Fitting a nanobody to an Imm33-like domain

How does a binder cover a surface where oily and charged side chains lie side by side? On the Imm33-like domain-containing protein from Chromobacterium, the site consists of strands and loops that mix aromatic and aliphatic groups with acids and bases. Burying the nonpolar groups is generally favorable, but taking a charge out of water is costly unless a partner replaces the solvent.

The target sequence: MQNSQEQIEICQKYSSEIIAPDDGEMIAIALETIGQLPIRGIRTFKQDGDNISWFFYCGDFSEAPDFFKPMHLSHLNEYLPEVMKYLCLEPGYKFMVDPYGFEDVWKEI

The starting nanobody: QLQLVESGGGLVQAGGSMRLSCAASRNIEYTYMGWHRQAPGKQRELVAKIRGETTKYADSVKGRFTISRDNTKNTVYLQMNSLKVEDTAVYYCAAEISIFLPPYWGQGTQVTVSS

Computed backbone of the complex, before any changes:
Amino acid sequence: MQNSQEQIEICQKYSSEIIAPDDGEMIAIALETIGQLPIRGIRTFKQDGDNISWFFYCGDFSEAPDFFKPMHLSHLNEYLPEVMKYLCLEPGYKFMVDPYGFEDVWKEI
Amino acid sequence: QLQLVESGGGLVQAGGSMRLSCAASRNIEYTYMGWHRQAPGKQRELVAKIRGETTKYADSVKGRFTISRDNTKNTVYLQMNSLKVEDTAVYYCAAEISIFLPPYWGQGTQVTVSS
Repeated sequence: MQNSQEQIEICQKYSSEIIAPDDGEMIAIALETIGQLPIRGIRTFKQDGDNISWFFYCGDFSEAPDFFKPMHLSHLNEYLPEVMKYLCLEPGYKFMVDPYGFEDVWKEI
Repeated sequence: QLQLVESGGGLVQAGGSMRLSCAASRNIEYTYMGWHRQAPGKQRELVAKIRGETTKYADSVKGRFTISRDNTKNTVYLQMNSLKVEDTAVYYCAAEISIFLPPYWGQGTQVTVSS
């Protein structure tokens, strides 16, 4: 896969290295929250043996069991096309977006 | 734990100004603070967020609203200028200690803009 131009532009805009997810990487997604706002993403550092770095949810975070579901990255566009442009942000980055012009992208130290 | 109390709402004529305050019960210096609003029959929407010195705004309020913070008073403000009838809503203060924790919410303050 080649990185999209929009992914490159987002990484440049927010001073991130361009780090594509690994082939076959899974993501964690709170499927039952889709349709709520804002849309949120968090890229964590993988430990040895981990296959998930990206977490997505909409609206408010919940501590409910099974809040996040694993999903193959190849299916993400079908559920949250709005997040695809952020996928190459290096681990440590977070974002919050909505369709009404709100966008916040930052890296937690 | 962390409690948030909004104040400053009320009735204002279109074109007017109003300042909302959100008093926090604990230090908020490193907390992601924001203002949201909810009009009747609509979803709650994000209006403004402050994180450190960084501020972000919804398109509908850019240039009219300013979020600010006084860490010595543990208080966040929303200065609202050039108010429109469309700004009528209950305004809520929110605090996010972590995006992996539920936010803390205030009880809200009503803002009504009359034409």

All structures and effects here are computed, with outcomes judged from interface scores rather than by experiment. Each mutant is made from the incumbent, the best design so far, and compared with it. Numbering is sequential along each chain and follows no antibody scheme. Target residues are always labelled as such; all others belong to the nanobody.

1. What does R51V do in CDR2? Result: The mutant ranks far worse than the start. R51 forms a salt bridge with target D104 and lies against target W106. Valine has neither the charge nor the reach, which probably explains why no reliable binding mode emerges.

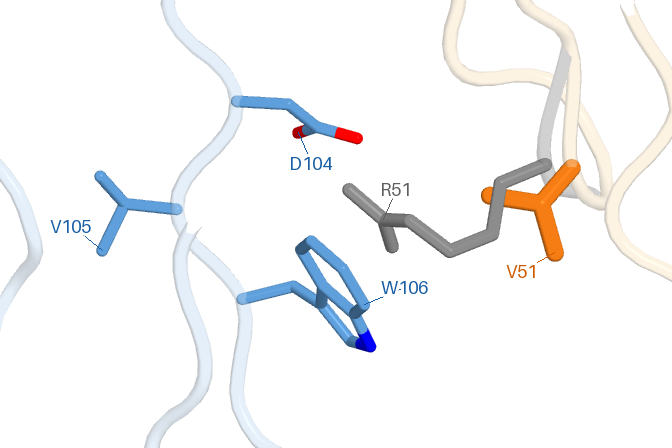
R51V laid onto the incumbent's pose, with the old side chain gray, the new one orange, and target D104, V105 and W106 blue. Dashes in these pictures mark polar contacts in a single prediction; only those that persist from model to model count as bonds in the text.

2. How does CDR3 respond to I99E/F100W? Result: The modelled interface deteriorates. I99 rests on target I42 and K94, and F100 sits among target I42, F55, F61 and F68. The mutant's placement is uncertain; either a charge or a larger ring could disturb this mostly nonpolar patch.

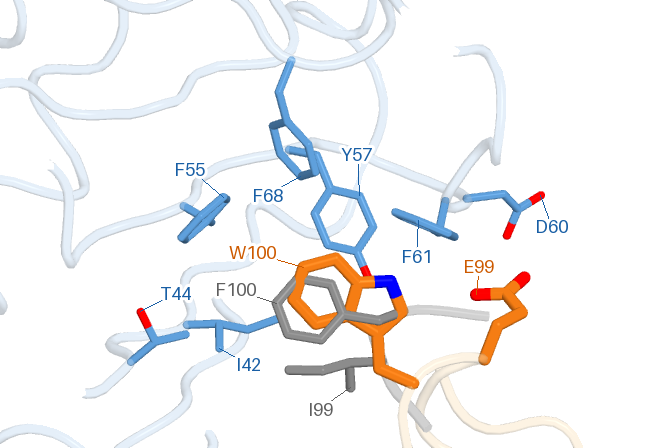
I99E/F100W with target I42, F55, Y57, F61 and F68.

3. What about R51Y/P102N? Result: The pair is predicted to be strongly deleterious, and the complex cannot be modelled with confidence. Tyrosine cannot supply the salt bridge to target D104, while asparagine replaces a CDR3 proline lying against target F61 and E63. Both changes may contribute.

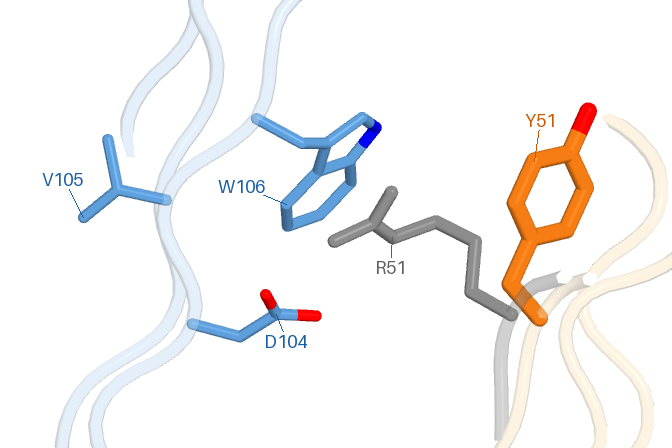
R51Y overlaid on the incumbent's pose, beside target D104, V105 and W106.

4. What happens with Y57R in CDR2? Result: It is inferior by the score. The nanobody's Y57 only grazes target G101 and F102, and the mutant has no dependable pose, so the contacts do not explain the loss.

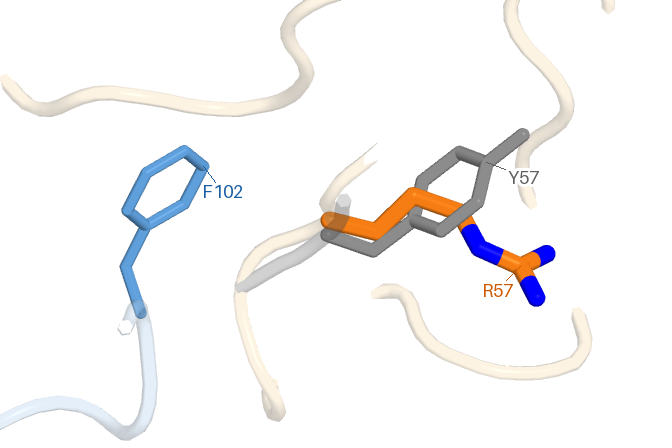
Y57R placed on the incumbent's pose, near target F102.

5. And a nonpolar side chain there, Y57I? Result: This also ranks worse, again without a trustworthy pose. Since charged and aliphatic replacements both lose ground, tyrosine may support the nanobody's own structure.

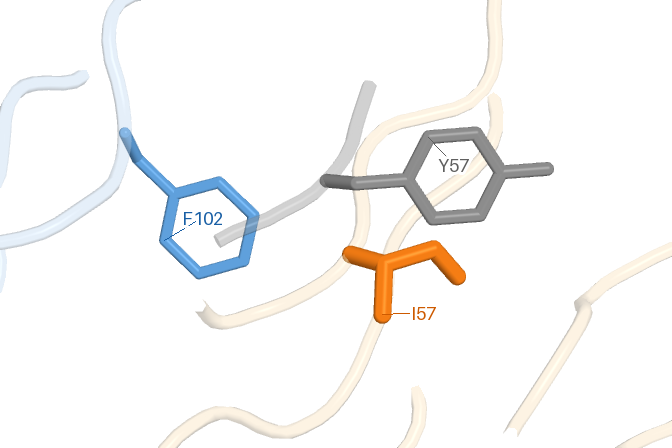
Y57I beside target F102.

6. How does R51I/E96D fare? Result: It is predicted to impair binding severely. The original residues each make a salt bridge, R51 with target D104 and E96, in CDR3, with target R40. One charge is removed and the other drawn back, but the unreliable model leaves their shares unresolved.

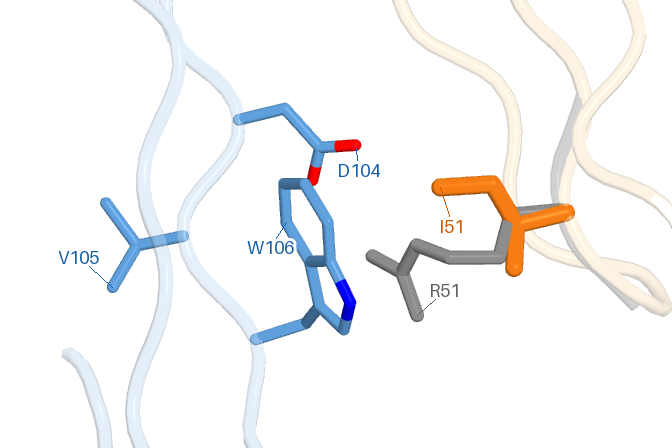
R51I set onto the incumbent's pose, with target D104, V105 and W106.

7. What follows from K56N/L101I? Result: The modelled interface improves, and this mutant becomes the incumbent. In CDR2, N56 keeps lysine's packing against target F102 and D104 and adds a hydrogen bond to the latter. In CDR3, L101 skims target F61 and E63, and I101 only the former. Elsewhere, Y32 gains contact with target M96. The short amide plausibly fits better than lysine, though neither mutation is tested alone.

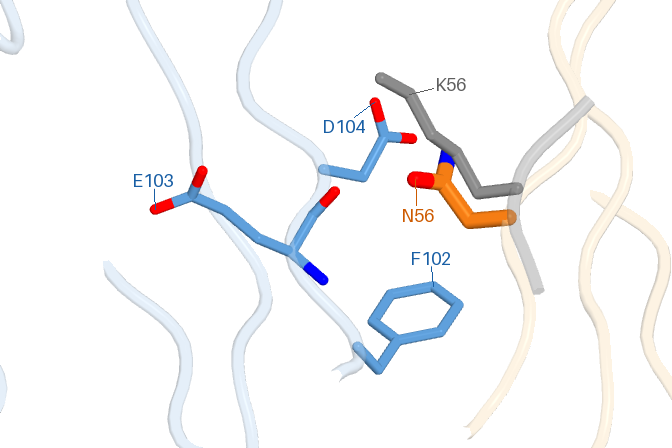
K56N with target F102, E103 and D104.

8. Does shifting a methyl branch, I99L, matter? Result: It is predicted to be beneficial and is carried forward. Both isomers contact target I42 and K94 and make a backbone hydrogen bond to target Y57. Leucine exchanges packing on that tyrosine for packing on target W106, suggesting that its shape suits this spot better.

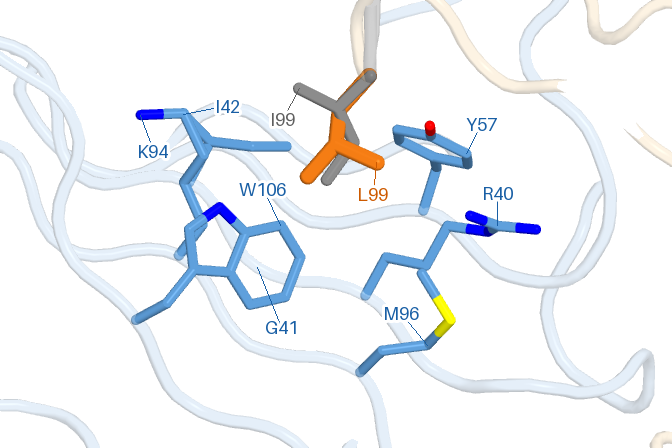
I99L among target I42, Y57, K94 and W106.

9. What does E96D do by itself? Result: The mutant ranks far worse and has no well-defined pose. Aspartate keeps the charge but is a methylene shorter, so the pairing with target R40 probably depends on reach and geometry.

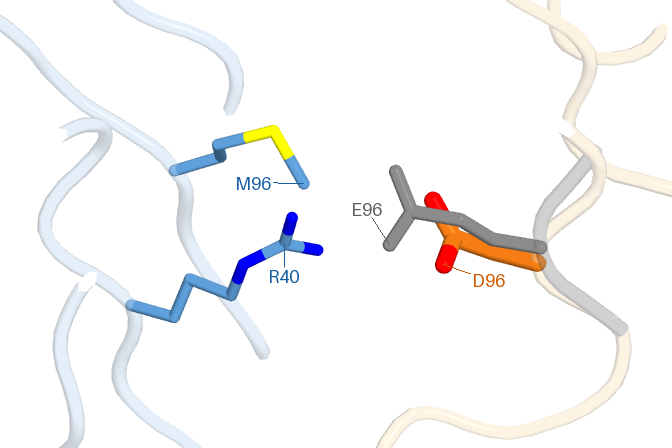
E96D near target R40 and M96.

10. Where does Y57N/E96W land? Result: It is far inferior by the score, with its placement in doubt. Tryptophan puts an uncharged, bulky ring where glutamate meets target R40. Losing the nanobody's Y57 may add to the cost, as the single mutations there suggest.

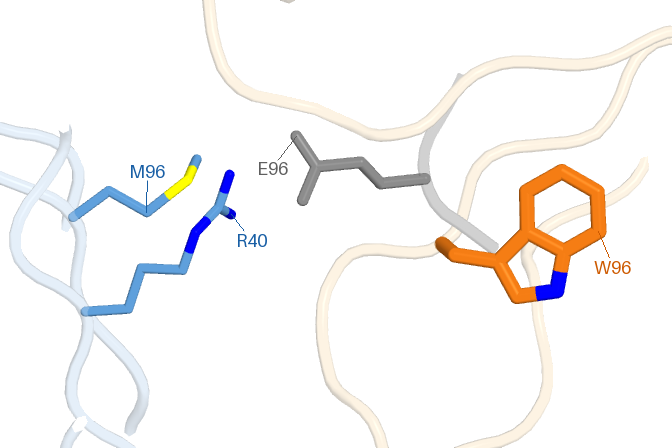
E96W near target R40 and M96.

11. In CDR1, what comes of Y32H? Result: It is predicted to improve binding and joins the incumbent. Y32 contacts target M96 and W106 and hydrogen-bonds to target D104. H32 stays on target W106 but bonds to target E108 instead. Meanwhile K49 gains a salt bridge with target D104, R51 packs against that same aspartate, and framework Q43 bonds to the backbone of target L37. The smaller ring may leave the aspartate more available to its positive neighbors.

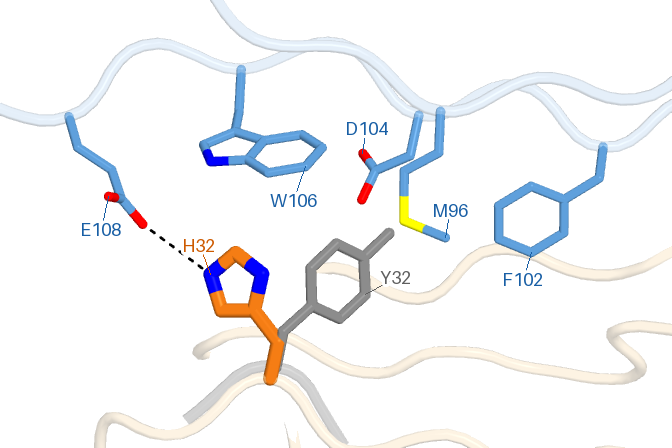
Y32H with target M96, D104, W106 and E108.

12. How does E96D/I101Q behave in this setting? Result: The modelled interface deteriorates sharply. D96 still forms the salt bridge with target R40, and Q101, like isoleucine, only brushes target F61. However, the contacts just gained by Q43, K49 and R51 disappear. Perhaps the shorter acid reaches its partner only by shifting the whole nanobody.

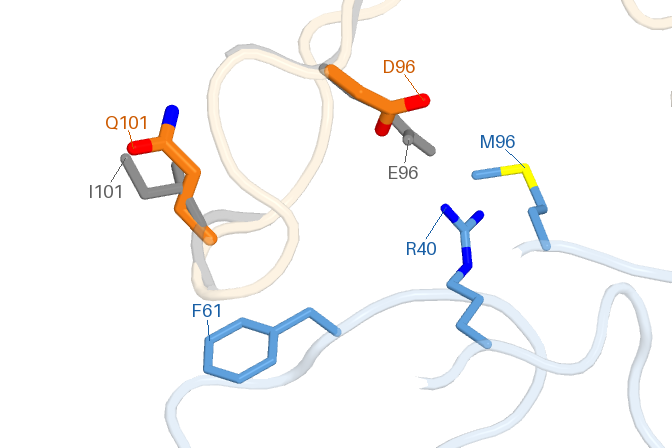
E96D/I101Q with target R40, F61 and M96.

13. What is the effect of L99I/F100S? Result: The pair is predicted to be highly deleterious, and no convincing complex emerges. Position 99 reverts to the less favored isomer, while serine removes a ring that contacts target I42, T44, F55, F61 and F68. A small hydroxyl-bearing side chain is unlikely to fill that space.

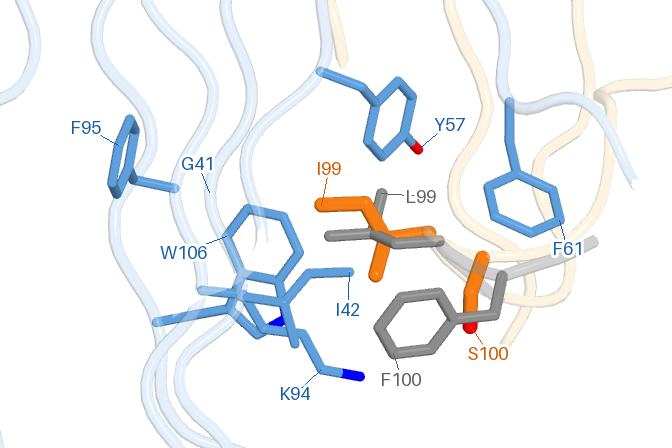
L99I/F100S with target I42, Y57, F61, K94 and W106.

14. What about A58L/E96I? Result: The mutant ranks worse. In CDR2, A58 makes only glancing contact around target Y100 and F102, as does L58. I96 leans on target M96 but gives up the salt bridge to target R40. Nonpolar packing may partly compensate, although the paired mutation prevents a firm conclusion.

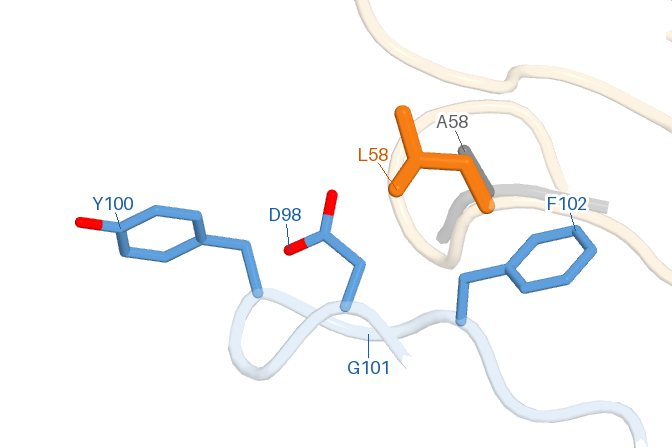
A58L beside target D98, Y100, G101 and F102.

15. How does CDR2 take K49Y/A58T? Result: The change is predicted to be neutral, so the incumbent stays. Y49 preserves packing on target M96 and F102 but loses the salt bridge to target D104, and Q43 and R51 also shed contacts. T58 adds a hydrogen bond to the backbone of target Y100, so gains and losses may cancel.

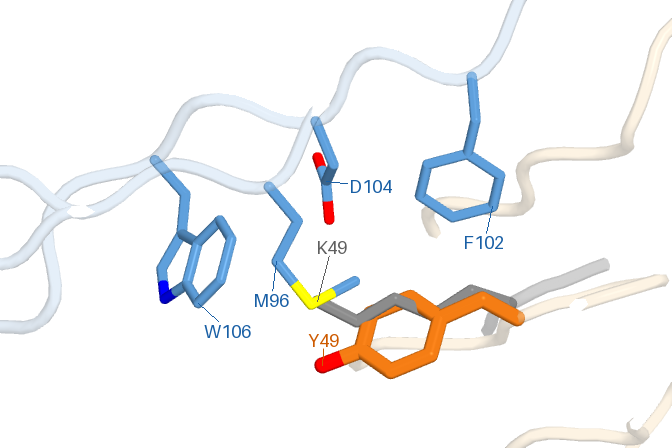
K49Y with target M96, F102, D104 and W106.

16. What does F100N do alone? Result: It is predicted to impair binding greatly. Where phenylalanine nestles among target I42, T44, F55, F61 and F68, asparagine scarcely reaches target I42 and F61. R51 and framework W105 lose contacts too, suggesting that the ring helps seat the wider interface.

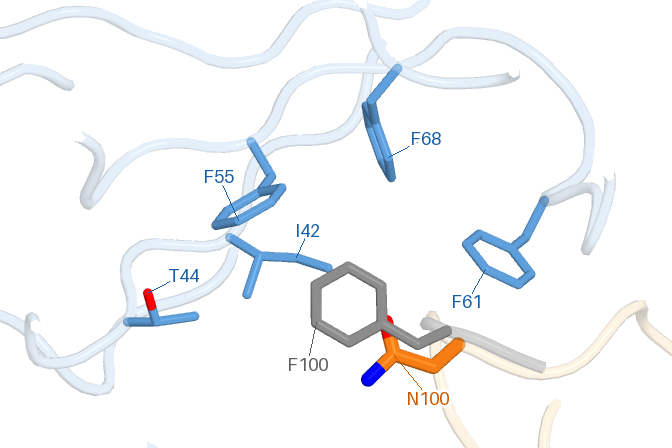
F100N among target I42, T44, F55, F61 and F68.

17. And P103I, further along CDR3? Result: It ranks about level with the incumbent and is not kept. Isoleucine retains proline's contact with target D60 and adds a backbone hydrogen bond to it. Framework R44 loses its salt bridge to that aspartate and W105 its packing there, possibly offsetting the gain.

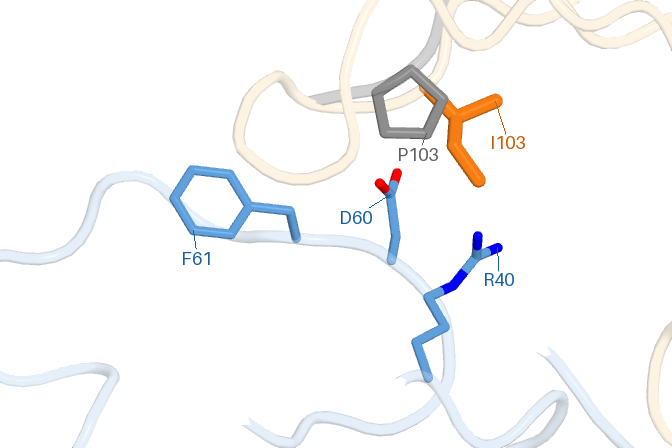
P103I with target R40, D60 and F61.

18. What happens with L99F/P102K? Result: The modelled interface is about as good as before, and the incumbent stands. F99 keeps target I42 and the backbone bond to target Y57, trading packing on target K94 and W106 for target R40, G41, F55 and Y57. K102 largely gives up proline's contacts with target F61 and E63. The mutations could each be harmless or could balance one another.

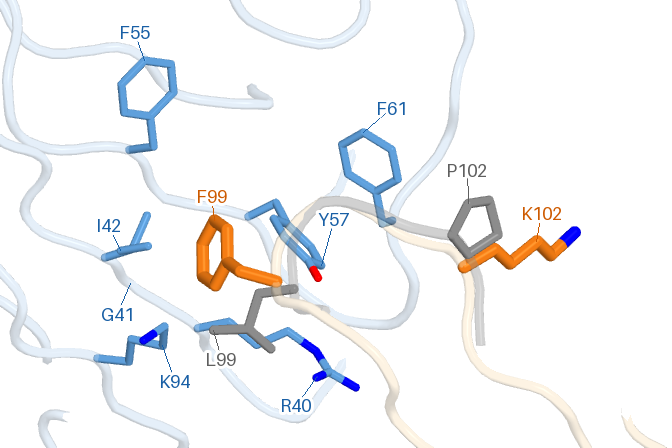
L99F/P102K with target R40, G41, I42, F55, Y57 and F61.

19. How does Y57K/L99I compare? Result: It is inferior by the score. K57, like tyrosine, barely meets target G101 and F102, and I99 keeps leucine's partners while adding packing on target Y57. These contacts do not account for the decline, though it agrees with earlier results at both positions.

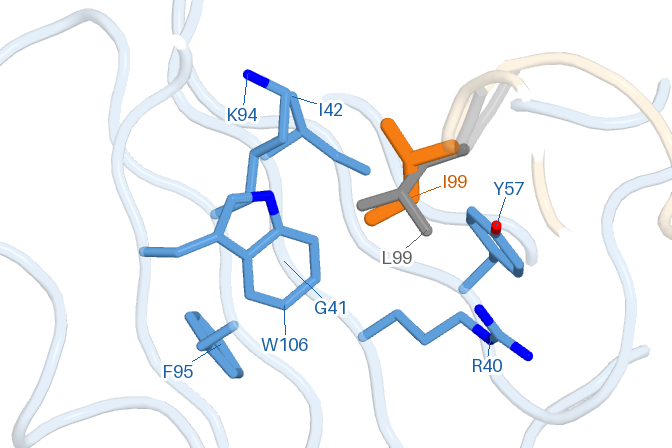
L99I with target I42, Y57, K94 and W106.

The best design is mutant 11, which carries Y32H/K56N/I99L/L101I, ranks far better than the start and has a confidently predicted interface.

Its sequence: QLQLVESGGGLVQAGGSMRLSCAASRNIEYTHMGWHRQAPGKQRELVAKIRGETTNYADSVKGRFTISRDNTKNTVYLQMNSLKVEDTAVYYCAAEISLFIPPYWGQGTQVTVSS

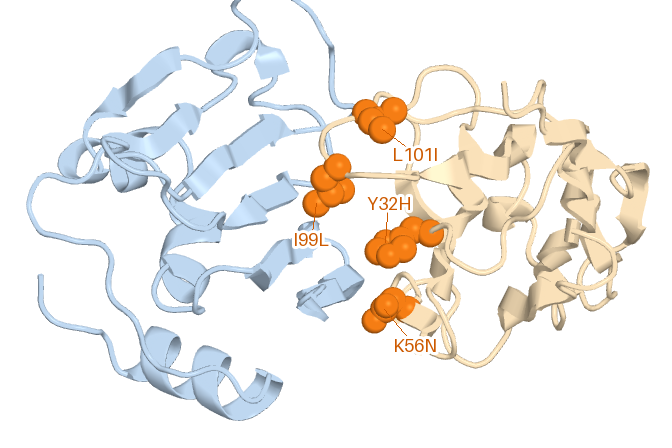
The final complex, with the target pale blue, the nanobody pale orange and the side chains that differ from the start as orange spheres.

What, then, does this target want? The predictions favor a nonpolar CDR3 anchor, with phenylalanine at 100 in the aromatic cluster of target F55, F61 and F68, and leucine in preference to isoleucine at 99. They also favor long, charged side chains: arginine at 51 for target D104 and W106, and glutamate at 96 for target R40. Around these, they prefer compact hydrogen-bonding residues, namely histidine at 32 and asparagine at 56, the latter tested only alongside I101.

Position 103 accepts isoleucine, and positions 49, 58, 99 and 102 tolerate certain paired changes, all without predicted gain. The models argue against putting small polar residues at 100, removing the charge at 51, shortening or neutralizing the acid at 96, and replacing the nanobody's Y57, however slight its contact with the target appears.